Biochemist: The target is a KorB domain-containing protein from an unclassified Halomonas, with this sequence: MGDDRNEDSVEEALSQLTGPQAEELAPLHRAELYGRLTEEGWTEAQIAKRVGRSQPHVHKTLSFLQLGDRLRALVEAGAVSPTLAVTLQREHGDNAAGIVRQAQAMTQGKRRVTARDIAAALSASPKSLTDEEQLTINARLLPLLWHLDHAAPTPGRPGFLTVTLPREEVEALQALRGMLALKPAGGEQEREE

The starting minibinder is: MADDDDDDREAREELNLFLDIWDLLDEILDFIGDDIEIEDMSFDPDTNTVTVVIRIDDDDDRR

Predicted structure:
């Protein structure tokens, strides 16, 4: 296609995504490389197959391109994960970066704020866990904690572990969605993307 | 969608289900410990298992 592409740009993106430093790419830089491929007509499935990753990974990574400049800067600084940043932007719009900074201040500049830190920053009354709630959460986490403790090194990828979970154990974790002050997306389990 | 291929729509519905599971697991991992990030996730229908690749953070002394 003569007017819509730079073949060197696609070849450079593929070289970075499949080359020896591919696993060291920052998530936002990987998102930009995937974005170039989609601009040239590649589907998420085609990208996934070409780079050896799952389609959910490609989809998640592309979603990071929607981050506004302030959240993008916070992700690049390591202050918040890109996944959490996308969620905060979807739920809070232009306020999301301010919420992250408020959470940082409440945790005395903790390097990375978590969903729990964000929930505390948003609430005038963060939910305290009762003893019964704590026991329920602990019991529901035990299978996941066991699998994390028994995770295997991912072959050929230092710094990564592989965890294998029976699907029923993953489904059982959904009960935690309201107990940990986790915010369900859209209030229901409806796909909207 | 407006395509004539319902298989593509079912594939997107399956993708969306896994993205929801990804979000849930990511938030649970954030609750459990700092700097655990999901790098990849896939499903094996033959064994009915979810395989999750996680990144251990840049500090060596984290679990």
């Amino acid at each position: 296609m003569g007017d819509d592409r730079n073949e060197d740009s696609v070849e450079e993106a593929l070289s970075q995504l499949t080359g020896p430093q591919a696993e060291e790419l920052a998530p936002l830089h990987r998102a930009e490389l995937y974005g170039r491929l989609t601009e040239e007509g590649w589907t998420e499935a085609q990208i996934a197959k070409r780079v050896g990753r799952s389609q959910p990974h490609v989809h998640k990574t592309l979603s990071f391109l929607q981050l506004g400049d302030r959240l993008r800067a916070l992700v690049e600084a390591g202050a918040v994960s890109p996944t959490l940043a996308v969620t905060l932007q979807r739920e809070h719009g232009d306020n999301a970066a301010g919420i992250v900074r408020q959470a940082q201040a409440m945790t005395q500049g903790k390097r990375r704020v978590t969903a729990r830190d964000i929930a505390a920053a948003l609430s005038a009354s963060p939910k305290s866990l009762t003893d019964e709630e704590q026991l329920t959460i602990n019991a529901r986490l035990l299978p996941l904690l066991w699998h994390l403790d028994h995770a295997a090194p991912t072959p050929g990828r230092p710094g990564f572990l592989t965890v294998t979970l029976p699907r029923e154990e993953v489904e059982a974790l959904q009960a935690l969605r309201g107990m940990l002050a986790l915010k369900p997306a859209g209030g229901e389990q409806e796909r909207e993307e | 969608m407006a395509d004539d291929d319902d298989d593509d729509r079912e594939a997107r519905e399956e993708l969306n289900l896994f993205l929801d599971i990804w979000d849930l697991l990511d938030e649970i991992l954030d609750f459990i410990g700092d700097d655990i990030e999901i790098e990849d996730m896939s499903f094996d229908p033959d064994t009915n298992t979810v395989t999750v690749v996680i990144r251990i953070d840049d500090d060596d002394d984290r679990r």

Where does it sit?

Structural biologist: Its helix runs from target Pro56 and Lys60 to a leucine-rich surface around target Leu173, while its second strand pairs with the target strand containing Phe160. All structures and binding outcomes here are computed, not measured.

Biochemist: Take L24D/E27Y/F31W/I36Y. Binder Leu24 contacts target Leu173, Gln174 and Arg177, Phe31 meets target Leu180, and Glu27 and Ile36 contribute little. Does the modelled complex tighten or loosen?

Structural biologist: It tightens, making this the current lead. Asp24 bonds to target Gln174 and Arg177. Tyr27 reaches target Leu84, Ala115, Arg177 and Leu180, Trp31 adds target Ala115, Arg116 and Ala119, and Tyr36 finds target Leu148. The rings probably cover more nonpolar surface, though no substitution can be credited alone.

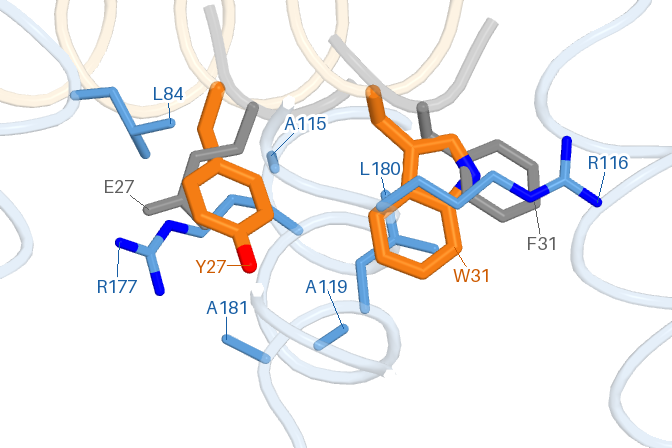
F31W and E27Y near target Leu84, Ala115, Arg116 and Leu180, with old side chains gray, new ones orange and target residues blue. Each close-up shows one of several predicted models, with close polar atoms joined by dashes; the discussion ignores those that don't recur across predictions.

Biochemist: In L15F/F18L/D57N, helix residues Leu15 and Phe18 start on target Pro56, and loop residue Asp57 has no steady partner. If built, would it beat the current lead?

Structural biologist: Most likely, by the prediction, so it takes over, keeping the earlier substitutions. Phe15 spans target Gln55, Pro56 and His59, Leu18 retains target Pro56, and Asn57 stays free. Broader packing at 15 is a plausible reason.

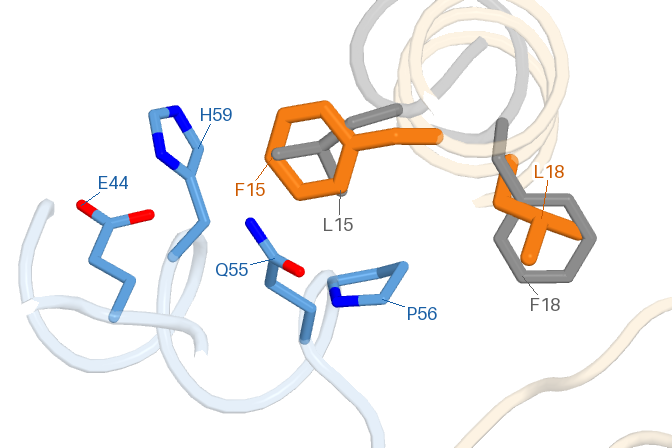
L15F and F18L beside target Gln55, Pro56 and His59.

Biochemist: Y27I/I32Q/E39L replaces the new tyrosine, Ile32 on target Leu141, and strand residue Glu39, which pairs with target Arg53 and Arg157. Is affinity gained or lost?

Structural biologist: The model has it losing affinity. Ile27 gives up target Ala115, Gln32 moves to target Leu145, and Leu39 cannot form salt bridges. Losing a ring and putting an amide among leucines could both cost.

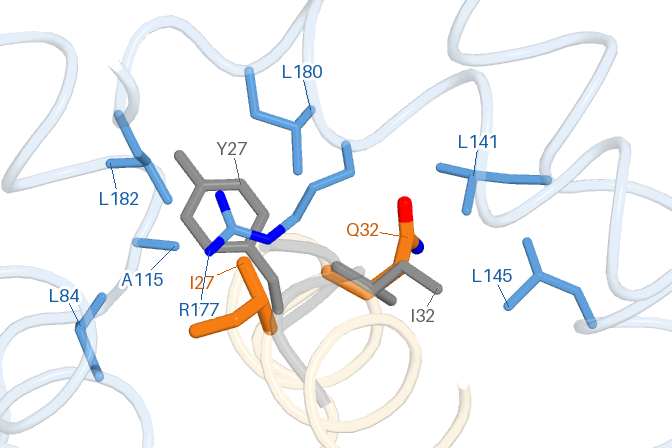
Y27I and I32Q with target Leu84, Ala115, Leu141 and Leu145.

Biochemist: Y27K/I28R/E37V/E39D revisits 27 and 39, and changes Ile28, on target Leu173 and Arg177, and Glu37, paired with target Arg112. Is predicted affinity enhanced?

Structural biologist: No, greatly diminished. Lys27 and Val37 have no steady partners, while Asp39 keeps both salt bridges. Arg28 sits among target Leu141, Leu173, Leu176 and Leu180, where burying a charge is probably expensive.

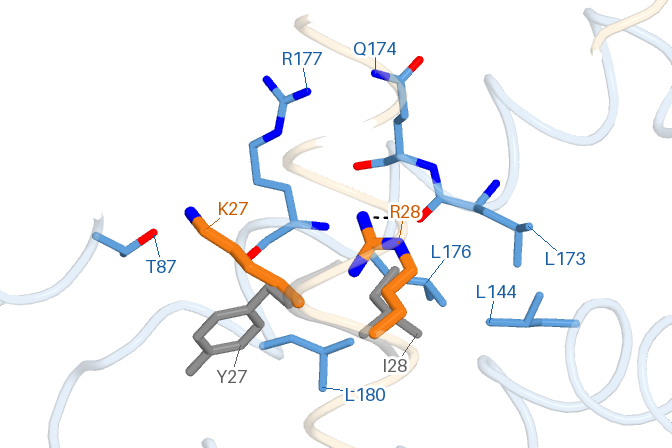
I28R and Y27K near target Leu173, Leu176, Arg177 and Leu180.

Biochemist: Should I expect a boost from F15V/D24R/W31T? Phe15 covers the target's Pro56 patch, Asp24 hydrogen-bonds to target Gln174, and Trp31 rests on target Arg116 and Leu180.

Structural biologist: No, expect a steep decline. Val15 keeps only target Gln55, Thr31 hardly reaches the target, and Arg24 lies close to target Arg177. Lost packing and charge repulsion probably add up.

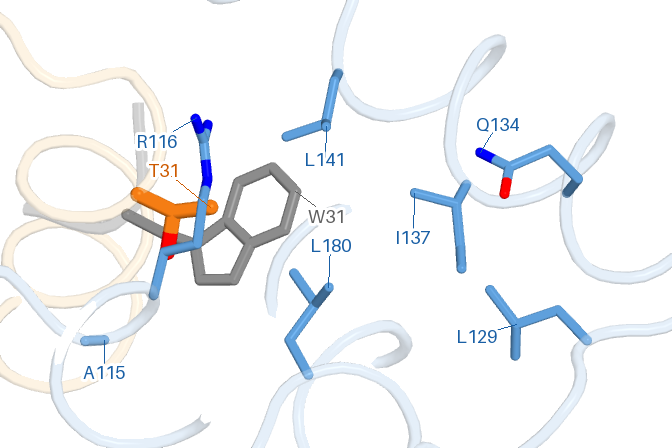
W31T near target Ala115, Arg116 and Leu180.

Biochemist: For L17F/L29Y/V53A, the old residues touch target Arg167, Leu148 and Phe160, respectively. Is this mutant a downgrade?

Structural biologist: Yes, a large predicted downgrade. Phe17 keeps its partner and Tyr29 adds target Leu144, but Ala53 loses target Phe160. That may weaken packing along the paired strands, and the tyrosine hydroxyl may suit leucines poorly.

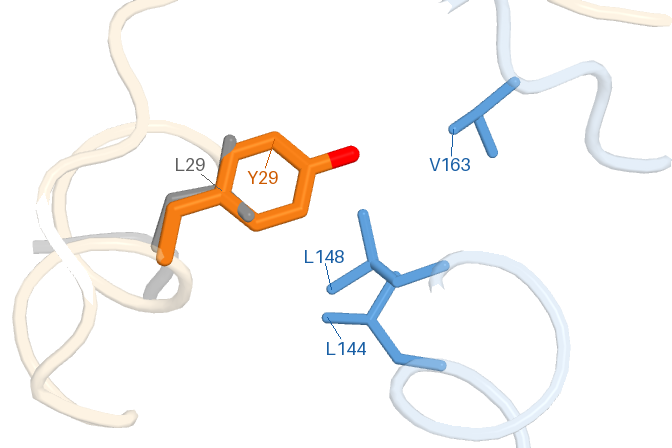
L29Y with target Leu144, Leu148 and Val163.

Biochemist: D23Q/D26V/W31Y/Y36R alters Trp31, Asp23 between target Lys60 and Arg90, Asp26 on target Thr83, and Tyr36 on target Leu148. Tighter or looser?

Structural biologist: Looser, in the model. Gln23 loses both salt bridges, and Val26 and Arg36 only graze the target. Tyr31 reaches target Ile137, Leu141 and Leu180, but apparently cannot compensate.

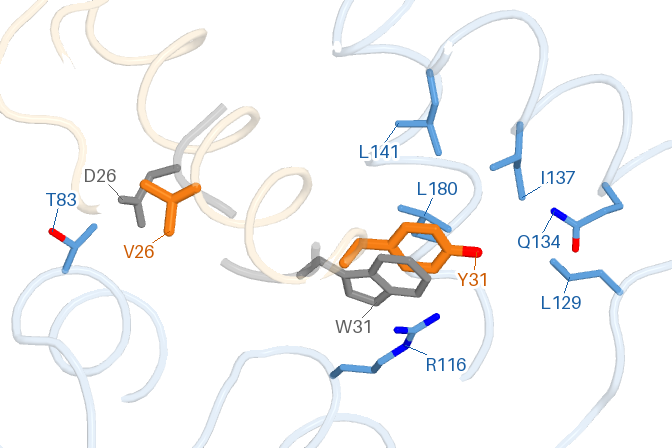
W31Y and D26V near target Thr83, Arg116, Ile137 and Leu180.

Biochemist: Would L19T/L25Y/I32L outdo the current lead? Leu19 lies across target Pro56, His59 and Lys60, Leu25 on target Leu173, and Ile32 on target Leu141.

Structural biologist: Probably not; it is predicted to fall short. Tyr25 adds target Leu144 and Leu165, and Leu32 keeps its partner. Thr19 retains only target Pro56, so thinner coverage there may be responsible.

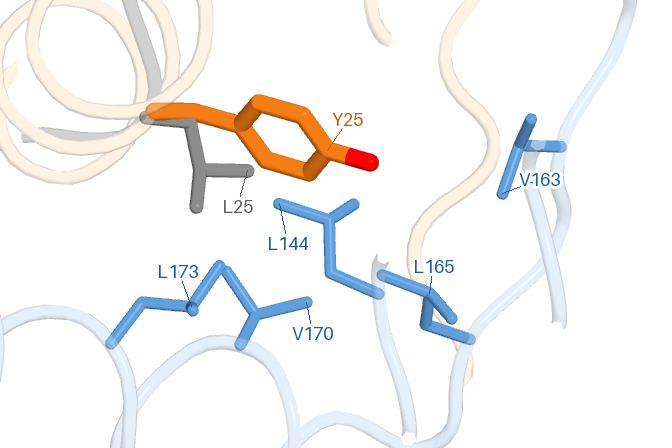
L25Y among target Leu144, Leu165 and Leu173.

Biochemist: E39Q/D40L/F43Y changes the first strand: Glu39 with its arginine partners, Asp40 hydrogen-bonded to target Ser54, and Phe43, which brushes target Arg167. Does affinity rise or fall?

Structural biologist: Computed affinity falls. Gln39 keeps only target Phe160, Leu40 leans on target Arg53 without those hydrogen bonds, and Tyr43 stays peripheral. This polar patch probably needs bonding partners.

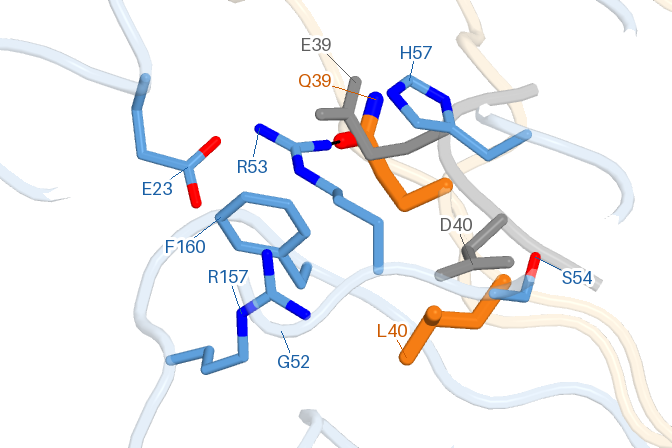
E39Q and D40L near target Arg53, Ser54 and Arg157.

Biochemist: F15S/D40Q/I54S replaces Phe15 and Asp40 again, plus Ile54, whose backbone pairs with target Leu161. Is binding enhanced?

Structural biologist: No, the prediction is diminished binding. Ser54 in the binder preserves the pairing, but Ser15 loses contact and Gln40 merely skims its patch. Both of those anchors seem to be lost.

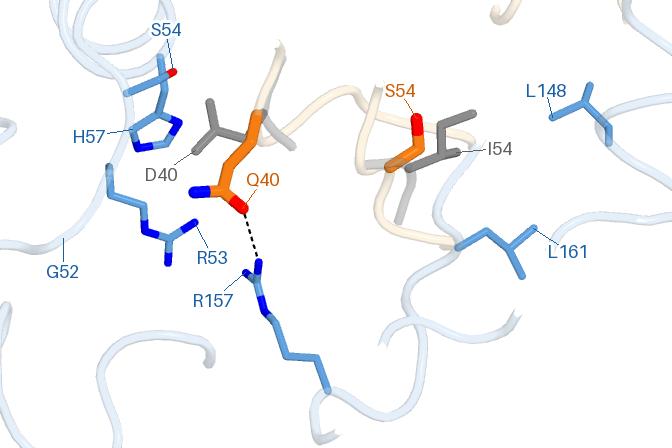
D40Q and I54S with target Arg53, Ser54 and Leu161.

Biochemist: Y27F/I54L/R55K involves Tyr27's packing, Ile54's strand pairing, and Arg55, which touches target Phe160 and the backbone of target Glu23. Should that boost binding?

Structural biologist: No, expect essentially no change, so the current lead stays. Phe27 packs against target Ala115, Arg177 and Leu180, Leu54 stays paired, and Lys55 loses the hydrogen bond. At 27, the ring seems to matter more than the hydroxyl.

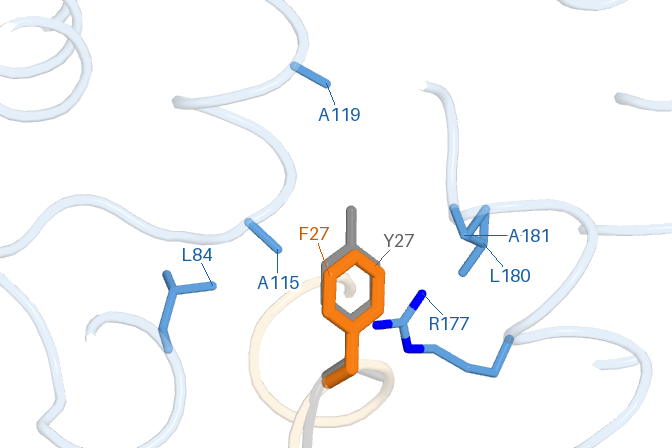
Y27F beside target Leu84, Ala115, Arg177 and Leu180.

Biochemist: D30S/E39H/R55A swaps Glu39 and Arg55 again, along with Asp30, which contacts target Thr114 and Ala115. Is it a step down?

Structural biologist: No, a lateral move in the model. Ser30 still bonds to target Ala115, and His39 and Ala55 both touch target Phe160. Glu39's salt bridges appear dispensable here, perhaps because binder Asp40 picks up target Arg53.

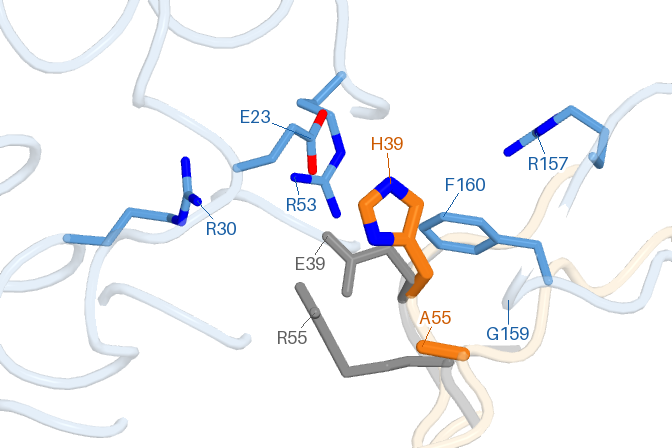
E39H and R55A near target Glu23, Arg53, Arg157 and Phe160.

Biochemist: I28Y/E39I/D40S/I54W changes Ile28 on target Leu173, both acids by target Arg53, and strand-paired Ile54. Does the complex tighten?

Structural biologist: The modelled complex loosens sharply. Tyr28 reaches more target leucines and Trp54 adds target Leu148 and Val163, but Ile39 and Ser40 lose the polar bonds. The bulky rings may also strain the fit, as binder Tyr27 loses target Arg177.

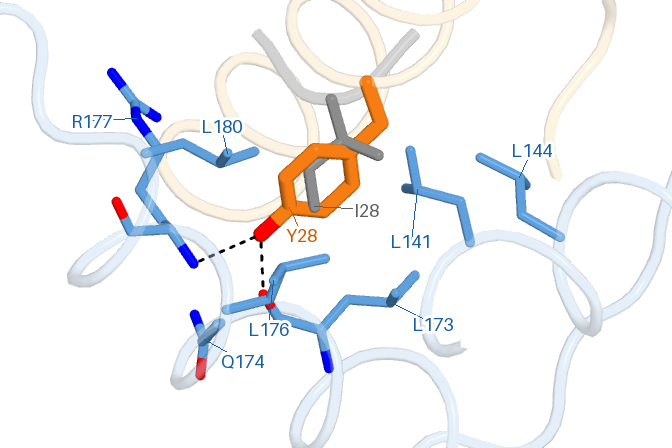
I28Y among target Leu141, Leu173, Leu176 and Leu180.

Biochemist: E39D/V52T/I54L shortens the acid facing the target arginines and replaces residues paired with target Val163 and Leu161. Would it beat the current lead?

Structural biologist: Probably not; they are predicted to be even. The salt bridges and backbone pairing survive, as befits similar side chains. This suggests E39D was not what hurt Y27K/I28R/E37V/E39D.

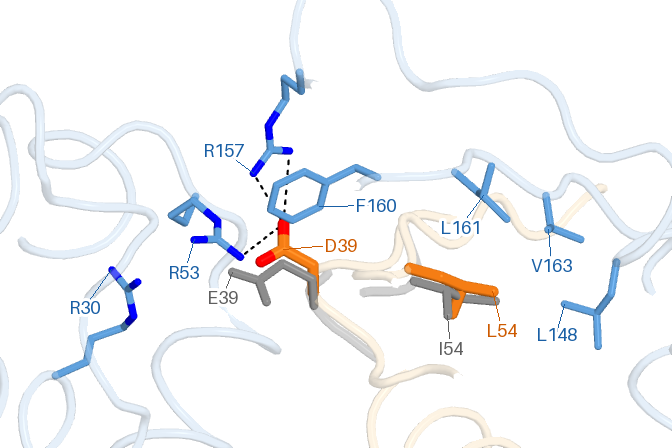
E39D and I54L with target Arg53, Arg157 and Leu161.

Biochemist: In L17V/L29Y/I32M, the original residues pack against target Arg167, Leu148 and Leu141, respectively. Gain or loss?

Structural biologist: A predicted loss. Val17 nearly lets go, while Tyr29 adds target Leu144 and Met32 adds target Leu145. Both Tyr29 mutants fare poorly, hinting at a bad fit, though the contacts alone don't explain it.

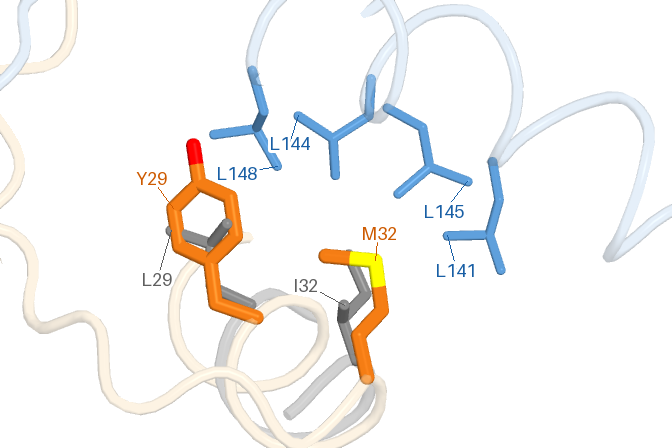
I32M and L29Y near target Leu141, Leu144, Leu145 and Leu148.

Biochemist: D30L/E37Y/F43S replaces Asp30 on target Thr114 and Ala115, Glu37 on target Arg112, and the peripheral Phe43. Is affinity enhanced?

Structural biologist: No, computed affinity is comparable. Leu30 meets target Leu84 and bonds to target Ala115 through its backbone, Tyr37 trades its salt bridge for target Pro27, and Ser43 remains marginal. New packing may offset the losses.

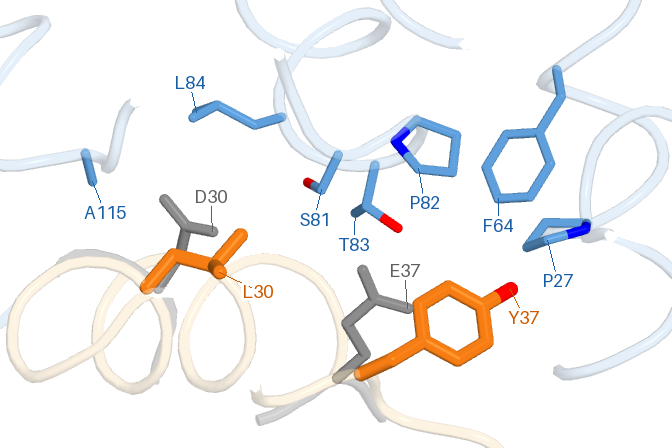
D30L and E37Y near target Pro27, Leu84 and Ala115.

Biochemist: Which design comes out best overall?

Structural biologist: The current lead, carrying L15F/F18L/L24D/E27Y/F31W/I36Y/D57N. It has a confidently modelled interface and is predicted to bind better than the start: MADDDDDDREAREEFNLLLDIWDDLDYILDWIGDDYEIEDMSFDPDTNTVTVVIRINDDDDRR

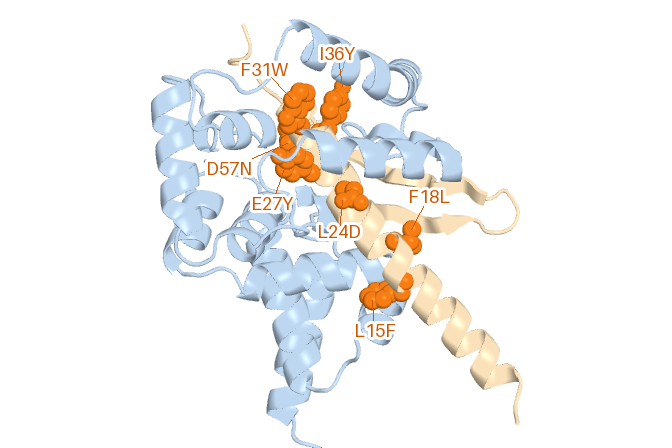
The whole final complex, with the target pale blue, the binder pale orange and side chains that differ from the start as orange spheres.

Biochemist: So what does this target want?

Structural biologist: Substitutions came in groups, so individual preferences are inferences. On the binder helix, the predictions favor Phe15 and Leu19 over target Pro56 and His59, an aromatic ring at 27 against target Ala115 and Arg177, and Trp31 on target Leu180. They favor keeping Leu25, Ile28, Leu29 and Ile32 against the target's leucines, with acids at 23 and 24 near its basic residues.

On the binder strands, they favor Asp40 bonded to target Ser54, Val53 on target Phe160, and isoleucine or leucine at 54, with backbone pairing intact. Position 39 accepts glutamate, aspartate or histidine, while 30, 37, 43 and 55 look tolerant.

They disfavor shrinking 15, 19 or 31, positive charge at 24, 27 or 28, and tyrosine at 25, 28 or 29. Touching more of the target does not by itself improve predicted binding.